# A nanobody against a HicB family protein: questions at the interface

What stands out on this target? A lysine, placed just ahead of a short helix rich in leucines. The target is a HicB family protein from Pseudolysinimonas, and the sequence shown may be only one domain of it. The binder is a nanobody.

Target sequence: MAIDVKGYSYFIERGDDKRWVATVAEYPELRGVSRIHNRALNELYAAVEAEVLRRYHAGEPIPAPPKKQPNLLKTLGLT

Starting nanobody sequence: EVQLVESGGGLVQAGGSLRLSCAASGFISSINAMTWYRQAPGKEREWVAAISNRGKTAYADSVKGRFTISRDNSKNTVYLQMNSLKPEDTAVYYCNVLDVIRPGYVVDYWGQGTQVTVSS

In silico complex, binder last:
Amino acid sequence: MAIDVKGYSYFIERGDDKRWVATVAEYPELRGVSRIHNRALNELYAAVEAEVLRRYHAGEPIPAPPKKQPNLLKTLGLT
Amino acid sequence: EVQLVESGGGLVQAGGSLRLSCAASGFISSINAMTWYRQAPGKEREWVAAISNRGKTAYADSVKGRFTISRDNSKNTVYLQMNSLKPEDTAVYYCNVLDVIRPGYVVDYWGQGTQVTVSS
């Protein structure tokens, strides 16, 4: 079974020193940090993947990503 | 490069109104949807409303007629006008942007959430 880790609740903001800081609500101890926006996110994605794998092998609870409204783009006439 | 900041949450009496805002800073592609979700304690996050870059809207049945979503494309800001609030509307409200980068490639971004508490 695979979880799409990009489905979690990511937040990203610009820090004081021009670094982007990415966080994810489901794994509040994990962060991605970079001067490059997409790199901060990609570092966080990798950290989340590693933590999900660690929990899977340890038998620890893995939260589900939030349920999102299906077909929203089609409903809004964007696809 | 997108950052989302929600505001406008608070405590309100049942029957009252609140207006939520979500400002997106940075670049969003010309095809996108700005949305609201909410999550009450002990419940799954649920979709509330959405609006496209062209202004087409959609609402969850539970909020139709009470909530109005709108956007200001010049500010990349979405608003949720919440009228006739009920205690059941108590939740953290999350802004979410669906950004269509190119056909077949869609990413989304979340805000940190803003608390809405409706007292009876």

Both chains are numbered sequentially from the first residue shown, so nanobody positions do not follow an antibody numbering scheme. The structures and the binding outcomes described here are all computed; nothing has been measured.

The lysine is the target's Lys68. In the starting design's model, the binder's Asp108, in CDR3, forms a salt bridge with it, while the framework residues Tyr37 and Trp110 rest against it. Beyond it, the target's Leu72, Leu73, Leu76 and Leu78 offer a greasy surface to all three CDRs. On the other side lie the target's strand residues Tyr10 to Arg14, met mostly by the binder's framework: Trp110 pairs backbone to backbone with Tyr10, Gln112 lies against Phe11, and Gln3 reaches Glu13 and Arg14. The binder's Glu1 and Val2 meet the target's His37.

## Lys68 and the leucine helix

Compare a candidate carrying T57L and D108G with the starting design: which is predicted to bind the target more tightly? In the start, the binder's Thr57, in CDR2, only grazes the target's Leu76, while Asp108 holds the salt bridge to Lys68.

The starting design, by a wide margin, so it remains the best design so far. The model finds no binding arrangement for the candidate that can be trusted, so its new contacts cannot be read. A likely contributor is the lost charge, since glycine has nothing to pair with a lysine, but T57L came along too and its share is unknown.

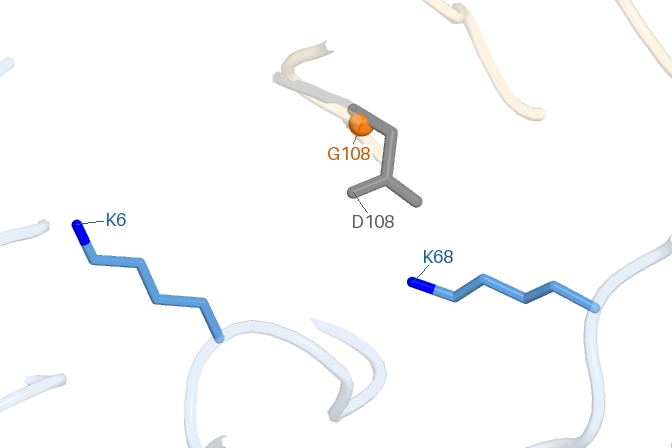
Close-up of D108G laid onto the earlier design's pose, with the old side chain in gray, the new one in orange and the target's Lys6 and Lys68 in blue. The close-ups each come from a single predicted structure, whose polar contacts are dashed; a bond that most other predictions lack is treated as absent in the text.

What happens to predicted binding when the nanobody carries T35W and K56M? Thr35, in CDR1, lightly touches the target's Leu72. Lys56, in CDR2, hydrogen-bonds to the backbone of the target's Thr75 and lies along Leu76.

It probably deteriorates, and badly; the starting design stays in place. Again no reliable pose emerges. Methionine cannot replace the lysine's hydrogen bond, and tryptophan is far bulkier than threonine, so either swap could plausibly be at fault.

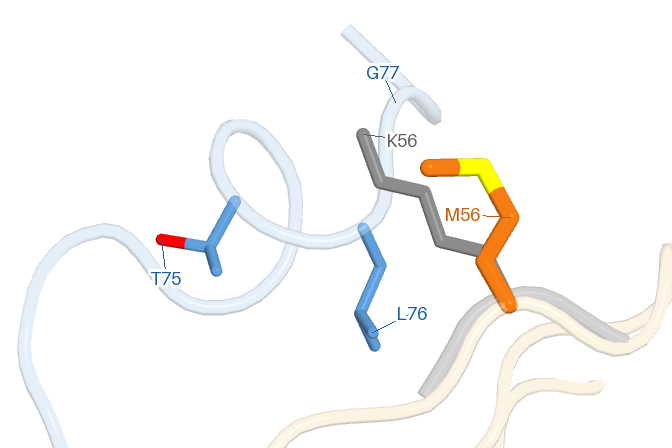
Close-up of K56M laid onto the earlier design's pose, with the target's Thr75, Leu76 and Gly77.

## The strand patch at Tyr10 and Ile12

Is the combination A50G, R54Y and Y109L predicted to be a gain in affinity? Ala50, in CDR2, rests on the target's Leu72. Arg54, also in CDR2, has no lasting contact. Tyr109, near the end of CDR3, makes only passing contact with the target's Tyr10, His37 and Leu41.

Yes, a large one, and this candidate becomes the best design so far. In its model Leu109 settles against Tyr10, Ile12 and Leu41, Tyr54 lies against Leu78, and the unchanged Thr35 now rests on Leu72. Gly50 keeps only a faint touch on Leu76. Leucine's compact, nonpolar side chain probably suits the strand patch, though the three swaps cannot be credited separately.

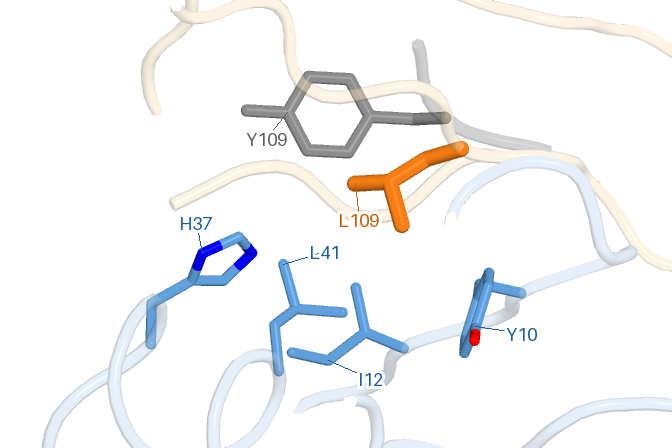
Close-up of Y109L, with the target's Tyr10, Ile12, His37 and Leu41.

What happens to binding in the candidate that adds Y54M, T57V and V106I? In the best design so far, Tyr54 lies against the target's Leu78, Thr57 brushes Leu76, and Val106, in CDR3, brushes Leu73.

It is predicted to go down sharply, and the swaps are dropped. The model gives no dependable pose. All three replacements are nonpolar, so greasiness alone does not appear to be enough here, and the contacts offer no clearer explanation.

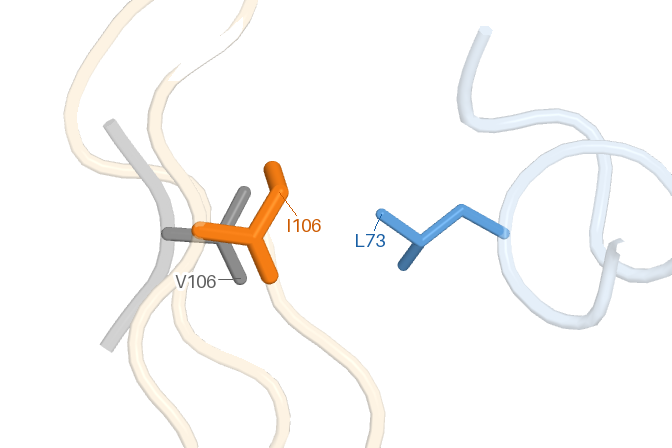
Close-up of V106I laid onto the earlier design's pose, with the target's Leu73.

Set a candidate with I31L, Y54R and Y105N beside the best design so far: which should bind more tightly? Ile31, in CDR1, and Tyr54 both rest on the target's Leu78. Tyr105, in CDR3, skims Lys6, Asn38 and Asn42.

The candidate, by a plain margin in the prediction, and it is carried forward. Leu31 keeps the contact with Leu78, Arg54 merely grazes Gly77, and Asn105 holds on to nothing for long. Position 54 is thus back to the arginine of the starting design. The contacts do not explain the gain, since on paper they shrink.

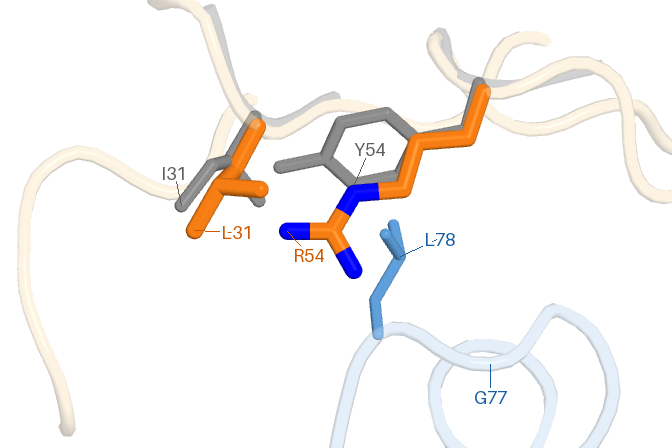
Close-up of I31L and Y54R, with the target's Gly77 and Leu78.

What does carrying G50A and L109N do to predicted binding? Gly50 slightly touches the target's Leu76, and Leu109 sits against Tyr10, Ile12 and Leu41.

Binding probably deteriorates by a large amount, so both swaps are left behind. No pose can be relied on. Asparagine is polar and a poor match for a patch that leucine fills, which may be part of the reason; the effect of returning alanine to position 50 cannot be separated from it.

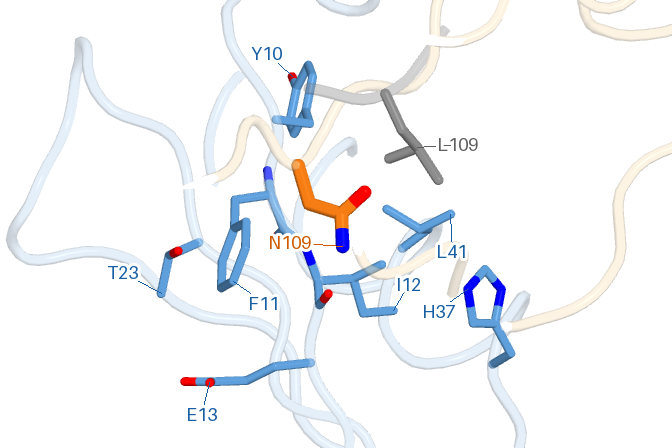
Close-up of L109N laid onto the earlier design's pose, with target residues including Tyr10, Ile12, His37 and Leu41.

## The tail at Gly77 and Leu78

Do L31V, N53D and T57S together amount to a predicted gain in affinity? Leu31 rests on the target's Leu78, Asn53, in CDR2, touches the same residue lightly, and Thr57 brushes Leu76.

No, affinity is predicted to fall far, and the best design so far is unchanged. Val31 now makes only slight contact with Leu78, while Asp53 and Ser57 touch what their predecessors touched. Elsewhere the binder's Leu98, Val100 and Val107 even gain contacts, with the target's Leu72, Leu78 and Lys6 respectively. Valine's smaller side chain may fill less space at Leu78, but the contacts as a whole do not account for so large a drop.

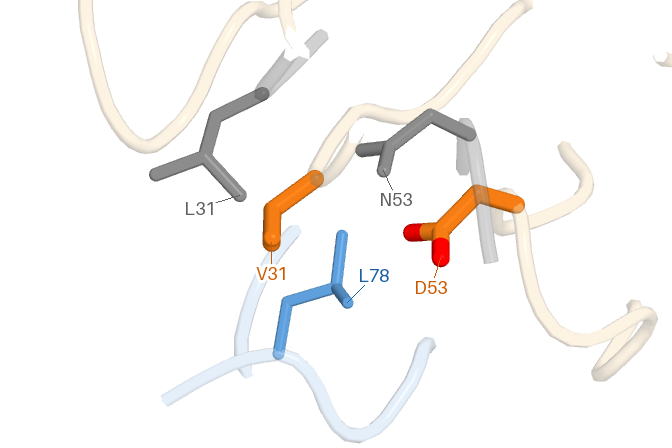
Close-up of L31V and N53D, with the target's Leu78.

How does binding respond in the candidate with I51P, S52G and L109F? Ile51, in CDR2, grazes the target's Leu76, its neighbor Ser52 rests on Leu78, and Leu109 covers Tyr10, Ile12 and Leu41.

It likely goes down, and steeply; nothing is carried forward. The model offers no trustworthy pose. Proline and glycine both alter how a backbone can bend, so CDR2 may lose its shape, but the larger, aromatic Phe109 is an equally open suspect.

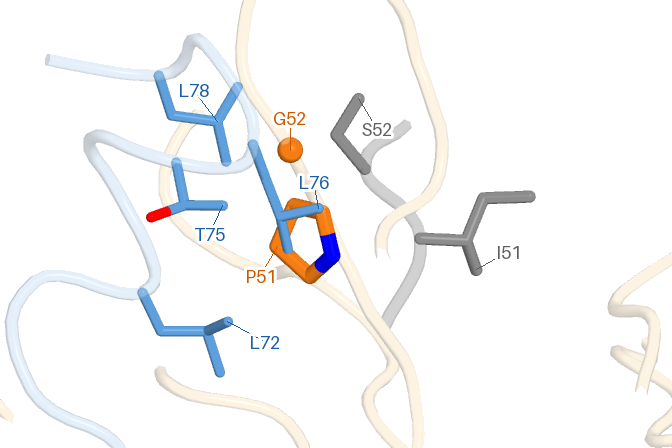
Close-up of I51P and S52G laid onto the earlier design's pose, with the target's Leu72, Thr75, Leu76 and Leu78.

Which is expected to bind better, the best design so far or a version with L31Q, T35I and K56S? Leu31 lies on the target's Leu78, Thr35 on Leu72, and Lys56 on Leu76.

The best design so far, by a large margin, so it stays. Gln31 trades its greasy contact for a hydrogen bond to the backbone of Gly77. Ile35 reaches both Leu72 and Leu76, but Ser56 only skims Thr75 and Leu76. Farther off, the binder's Tyr37 loses its hold on Lys68 and Gln69, and Arg45 leaves Pro66. That lost framework anchoring plausibly outweighs the gains, though which swap brings it about is unclear.

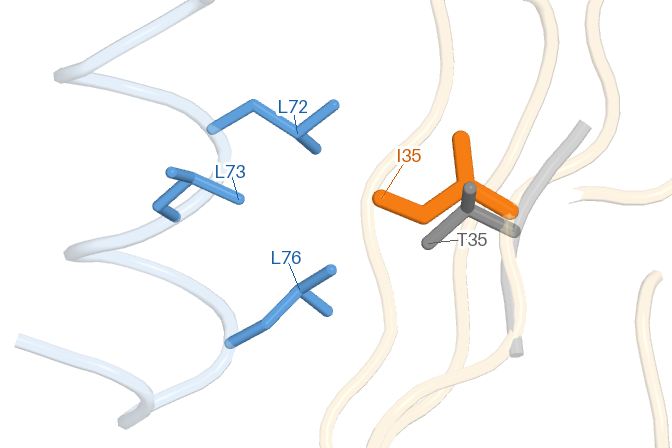
Close-up of T35I, with the target's Leu72, Leu73 and Leu76.

## Leu41, Tyr45 and the lysine

What becomes of predicted binding when the nanobody carries V107L and D108E? Val107, in CDR3, barely reaches the target's Leu41, and Asp108 is paired with Lys68.

It probably improves, by a plain amount, and the pair becomes part of the best design so far. Glu108 keeps the salt bridge and also lies against Lys68. Leu107 lightly touches His37, Leu41 and Tyr45, and the binder's Glu1 gains contact with Trp20. Glutamate keeps the negative charge on a longer side chain, which may let it cover more of the lysine; the contribution of V107L is not isolated.

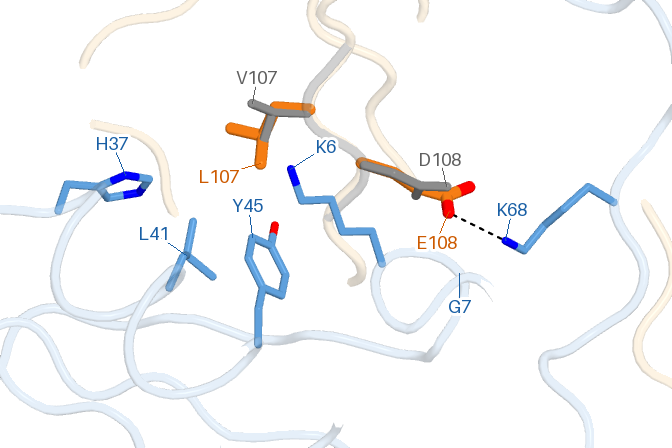
Close-up of D108E and V107L, with target residues including His37, Leu41, Tyr45 and Lys68.

Would S52V with E108W be an affinity-raising combination? Ser52 rests on the target's Leu78, and Glu108 both covers Lys68 and forms a salt bridge with it.

No, the prediction is a large loss, and both swaps are discarded. No pose is firm enough to interpret. Tryptophan can cover a lysine but cannot offer it a negative charge, a likely weakness here, with S52V as a possible accomplice.

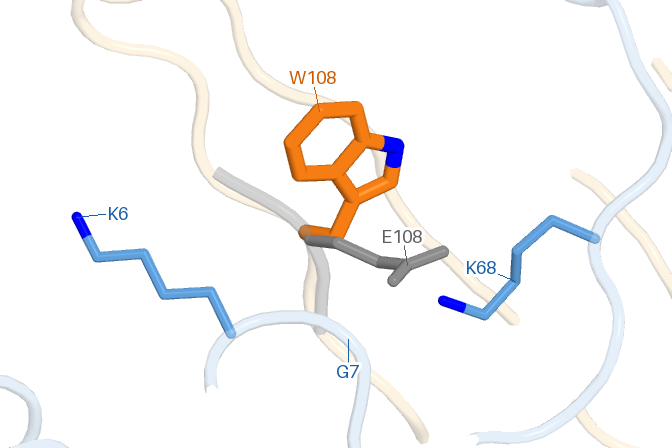
Close-up of E108W laid onto the earlier design's pose, with the target's Lys6, Gly7 and Lys68.

Where does binding go in the candidate with V100E and L109F? Val100, in CDR3, rests on the target's Leu73, and Leu109 fills the patch at Tyr10, Ile12 and Leu41.

It likely goes down a long way, leaving the best design so far as it was. The pose is too uncertain for contacts to be read. A charged glutamate facing a leucine is an unfavorable match, and that may contribute; Phe109 could also be too large for the patch.

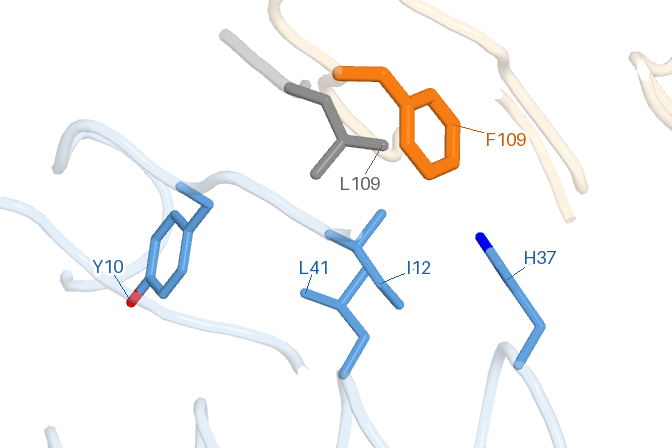
Close-up of L109F, with the target's Tyr10, Ile12, His37 and Leu41.

## The leucines from Leu72 to Leu78

Put A33T and V100F into the best design so far: does the new version or the old one bind more tightly in the prediction? Ala33, in CDR1, lightly touches the target's Leu73, Leu76 and Leu78, and Val100 sits on Leu73.

The old one, by far, and it is kept. The candidate has no pose worth reading. Both replacements are larger than the residues they displace, so crowding against the leucines is a reasonable guess, shared between the two.

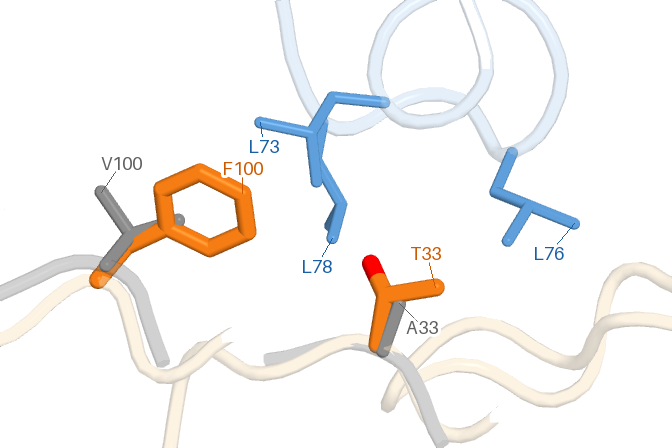
Close-up of A33T and V100F laid onto the earlier design's pose, with the target's Leu73, Leu76 and Leu78.

And if the nanobody takes on G50P and L107E, how does predicted binding change? Gly50 just touches the target's Leu76, and Leu107 makes light contact with His37, Leu41 and Tyr45.

It probably worsens greatly, and neither swap is retained. Once more the model commits to no clear pose. Proline is much more rigid than glycine, and glutamate puts a charge beside Leu41; either could be harmful, and the candidate does not tell them apart.

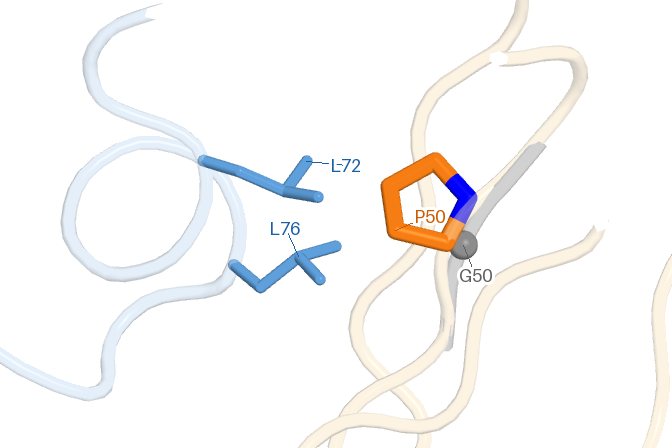
Close-up of G50P laid onto the earlier design's pose, with the target's Leu72 and Leu76.

## Lys68 and its surroundings

Are E108D and L109Y, taken together, a predicted gain? Glu108 covers the target's Lys68 and bridges to it, and Leu109 rests on Tyr10, Ile12 and Leu41. Both swaps restore residues of the starting design.

No, affinity is predicted to drop heavily, and the best design so far holds. Asp108 still makes the salt bridge but no longer lies along the lysine, and Tyr109 finds no lasting contact. The binder's Val106 does gain a contact with Leu73. The emptied strand patch is the most visible loss and probably matters, though the shorter acid may add to it.

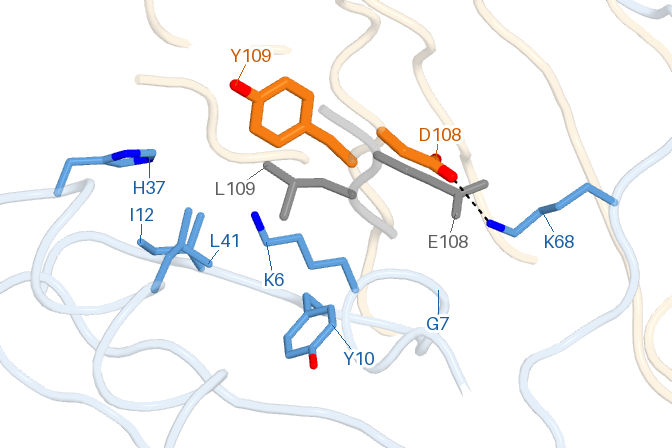
Close-up of L109Y and E108D, with target residues including Tyr10, Ile12, Leu41 and Lys68.

What is the likely fate of binding with N32D, A33D and E108R? Asn32, in CDR1, brushes the target's Leu78, Ala33 touches Leu73, Leu76 and Leu78, and Glu108 pairs with Lys68.

It likely falls a great deal, so the candidate goes no further. No credible pose appears. Arginine places a positive charge where the target already has one, which should repel, and two new aspartates near leucines are unlikely to help.

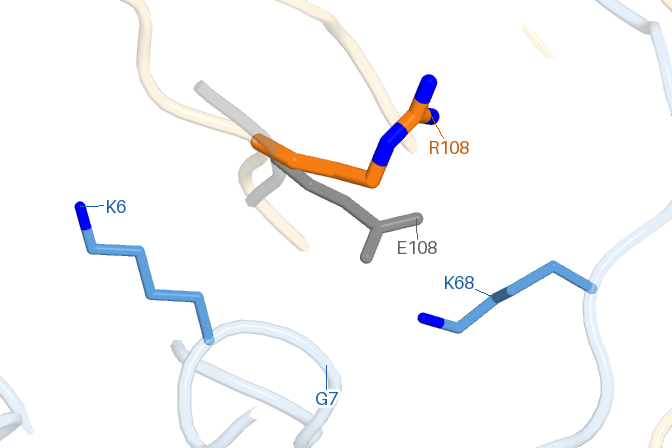
Close-up of E108R laid onto the earlier design's pose, with the target's Lys6, Gly7 and Lys68.

Finally, weigh a candidate with A58V, L98E and L107I against the best design so far: which has the tighter predicted binding? Ala58, in CDR2, grazes the target's Thr75 and Leu76, Leu98, in CDR3, rests on Leu73, and Leu107 skims His37, Leu41 and Tyr45.

The best design so far, by a plain margin, and it stands. Val58 does settle against Thr75 and Leu76, and Lys56 gains a hydrogen bond to the backbone of Thr75. Glu98 stays against Leu73, while Ile107 touches Asn38 instead of His37. A charge placed against a leucine may cost more than these contacts return, but that remains a guess.

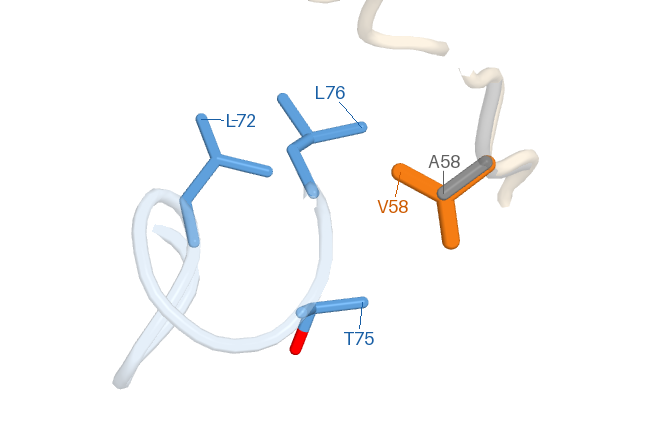
Close-up of A58V, with the target's Leu72, Thr75 and Leu76.

## The finished interface

Which design is the overall best? The one that took up V107L and D108E, with a predicted affinity far above the start's. It differs from the start by I31L, A50G, Y105N, V107L, D108E and Y109L.

Final nanobody sequence: EVQLVESGGGLVQAGGSLRLSCAASGFISSLNAMTWYRQAPGKEREWVAGISNRGKTAYADSVKGRFTISRDNSKNTVYLQMNSLKPEDTAVYYCNVLDVIRPGNVLELWGQGTQVTVSS

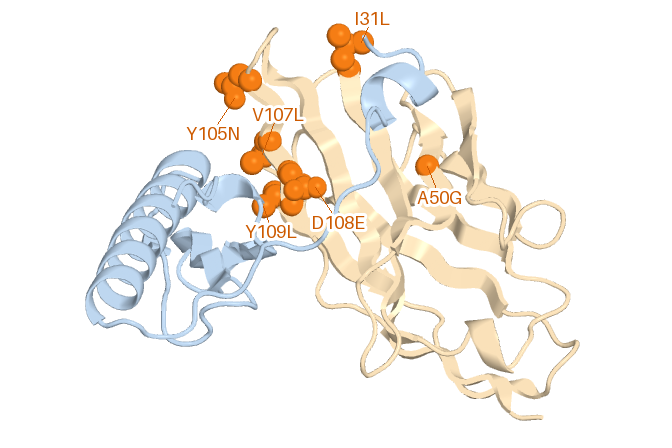
The whole final complex, with the target in pale blue, the binder in pale orange and the side chains that differ from the start as orange spheres.

## What this target wants from a binder

What do the predictions favor at Lys68? An acid at binder position 108, preferably glutamate. Glycine, tryptophan and arginine there all appear in candidates that fall far, and aspartate, though it keeps the salt bridge, gives less cover.

And at the strand patch of Tyr10, Ile12 and Leu41? Leucine at position 109. Asparagine, tyrosine and phenylalanine all come with large predicted losses, phenylalanine in two different pairings, so polar or bulkier side chains look risky.

What suits the leucines? Modest nonpolar residues in CDR3, with Leu98 and Val100 resting on Leu73, and leucine at position 31 facing Leu78. The predictions give no support to glutamate at 98 or 100, or to valine or glutamine at 31. In CDR2, they favor keeping Gly50, Ser52, Thr57 and Lys56; every departure from these residues in the best design of the moment accompanies a loss, even where the contacts look harmless.

What holds the rest together? The framework, through Glu1, Val2, Gln3, Tyr37, Arg45, Trp47, Trp110 and Gln112. None of these is swapped, so their importance is inferred from their contacts alone.

How firm are these lessons? Every candidate combines at least two swaps, so each lesson describes a residue in company, never proven alone. The safest reading is to keep the acid on Lys68, keep leucine on the strand patch, and avoid new charge or bulk against the leucines.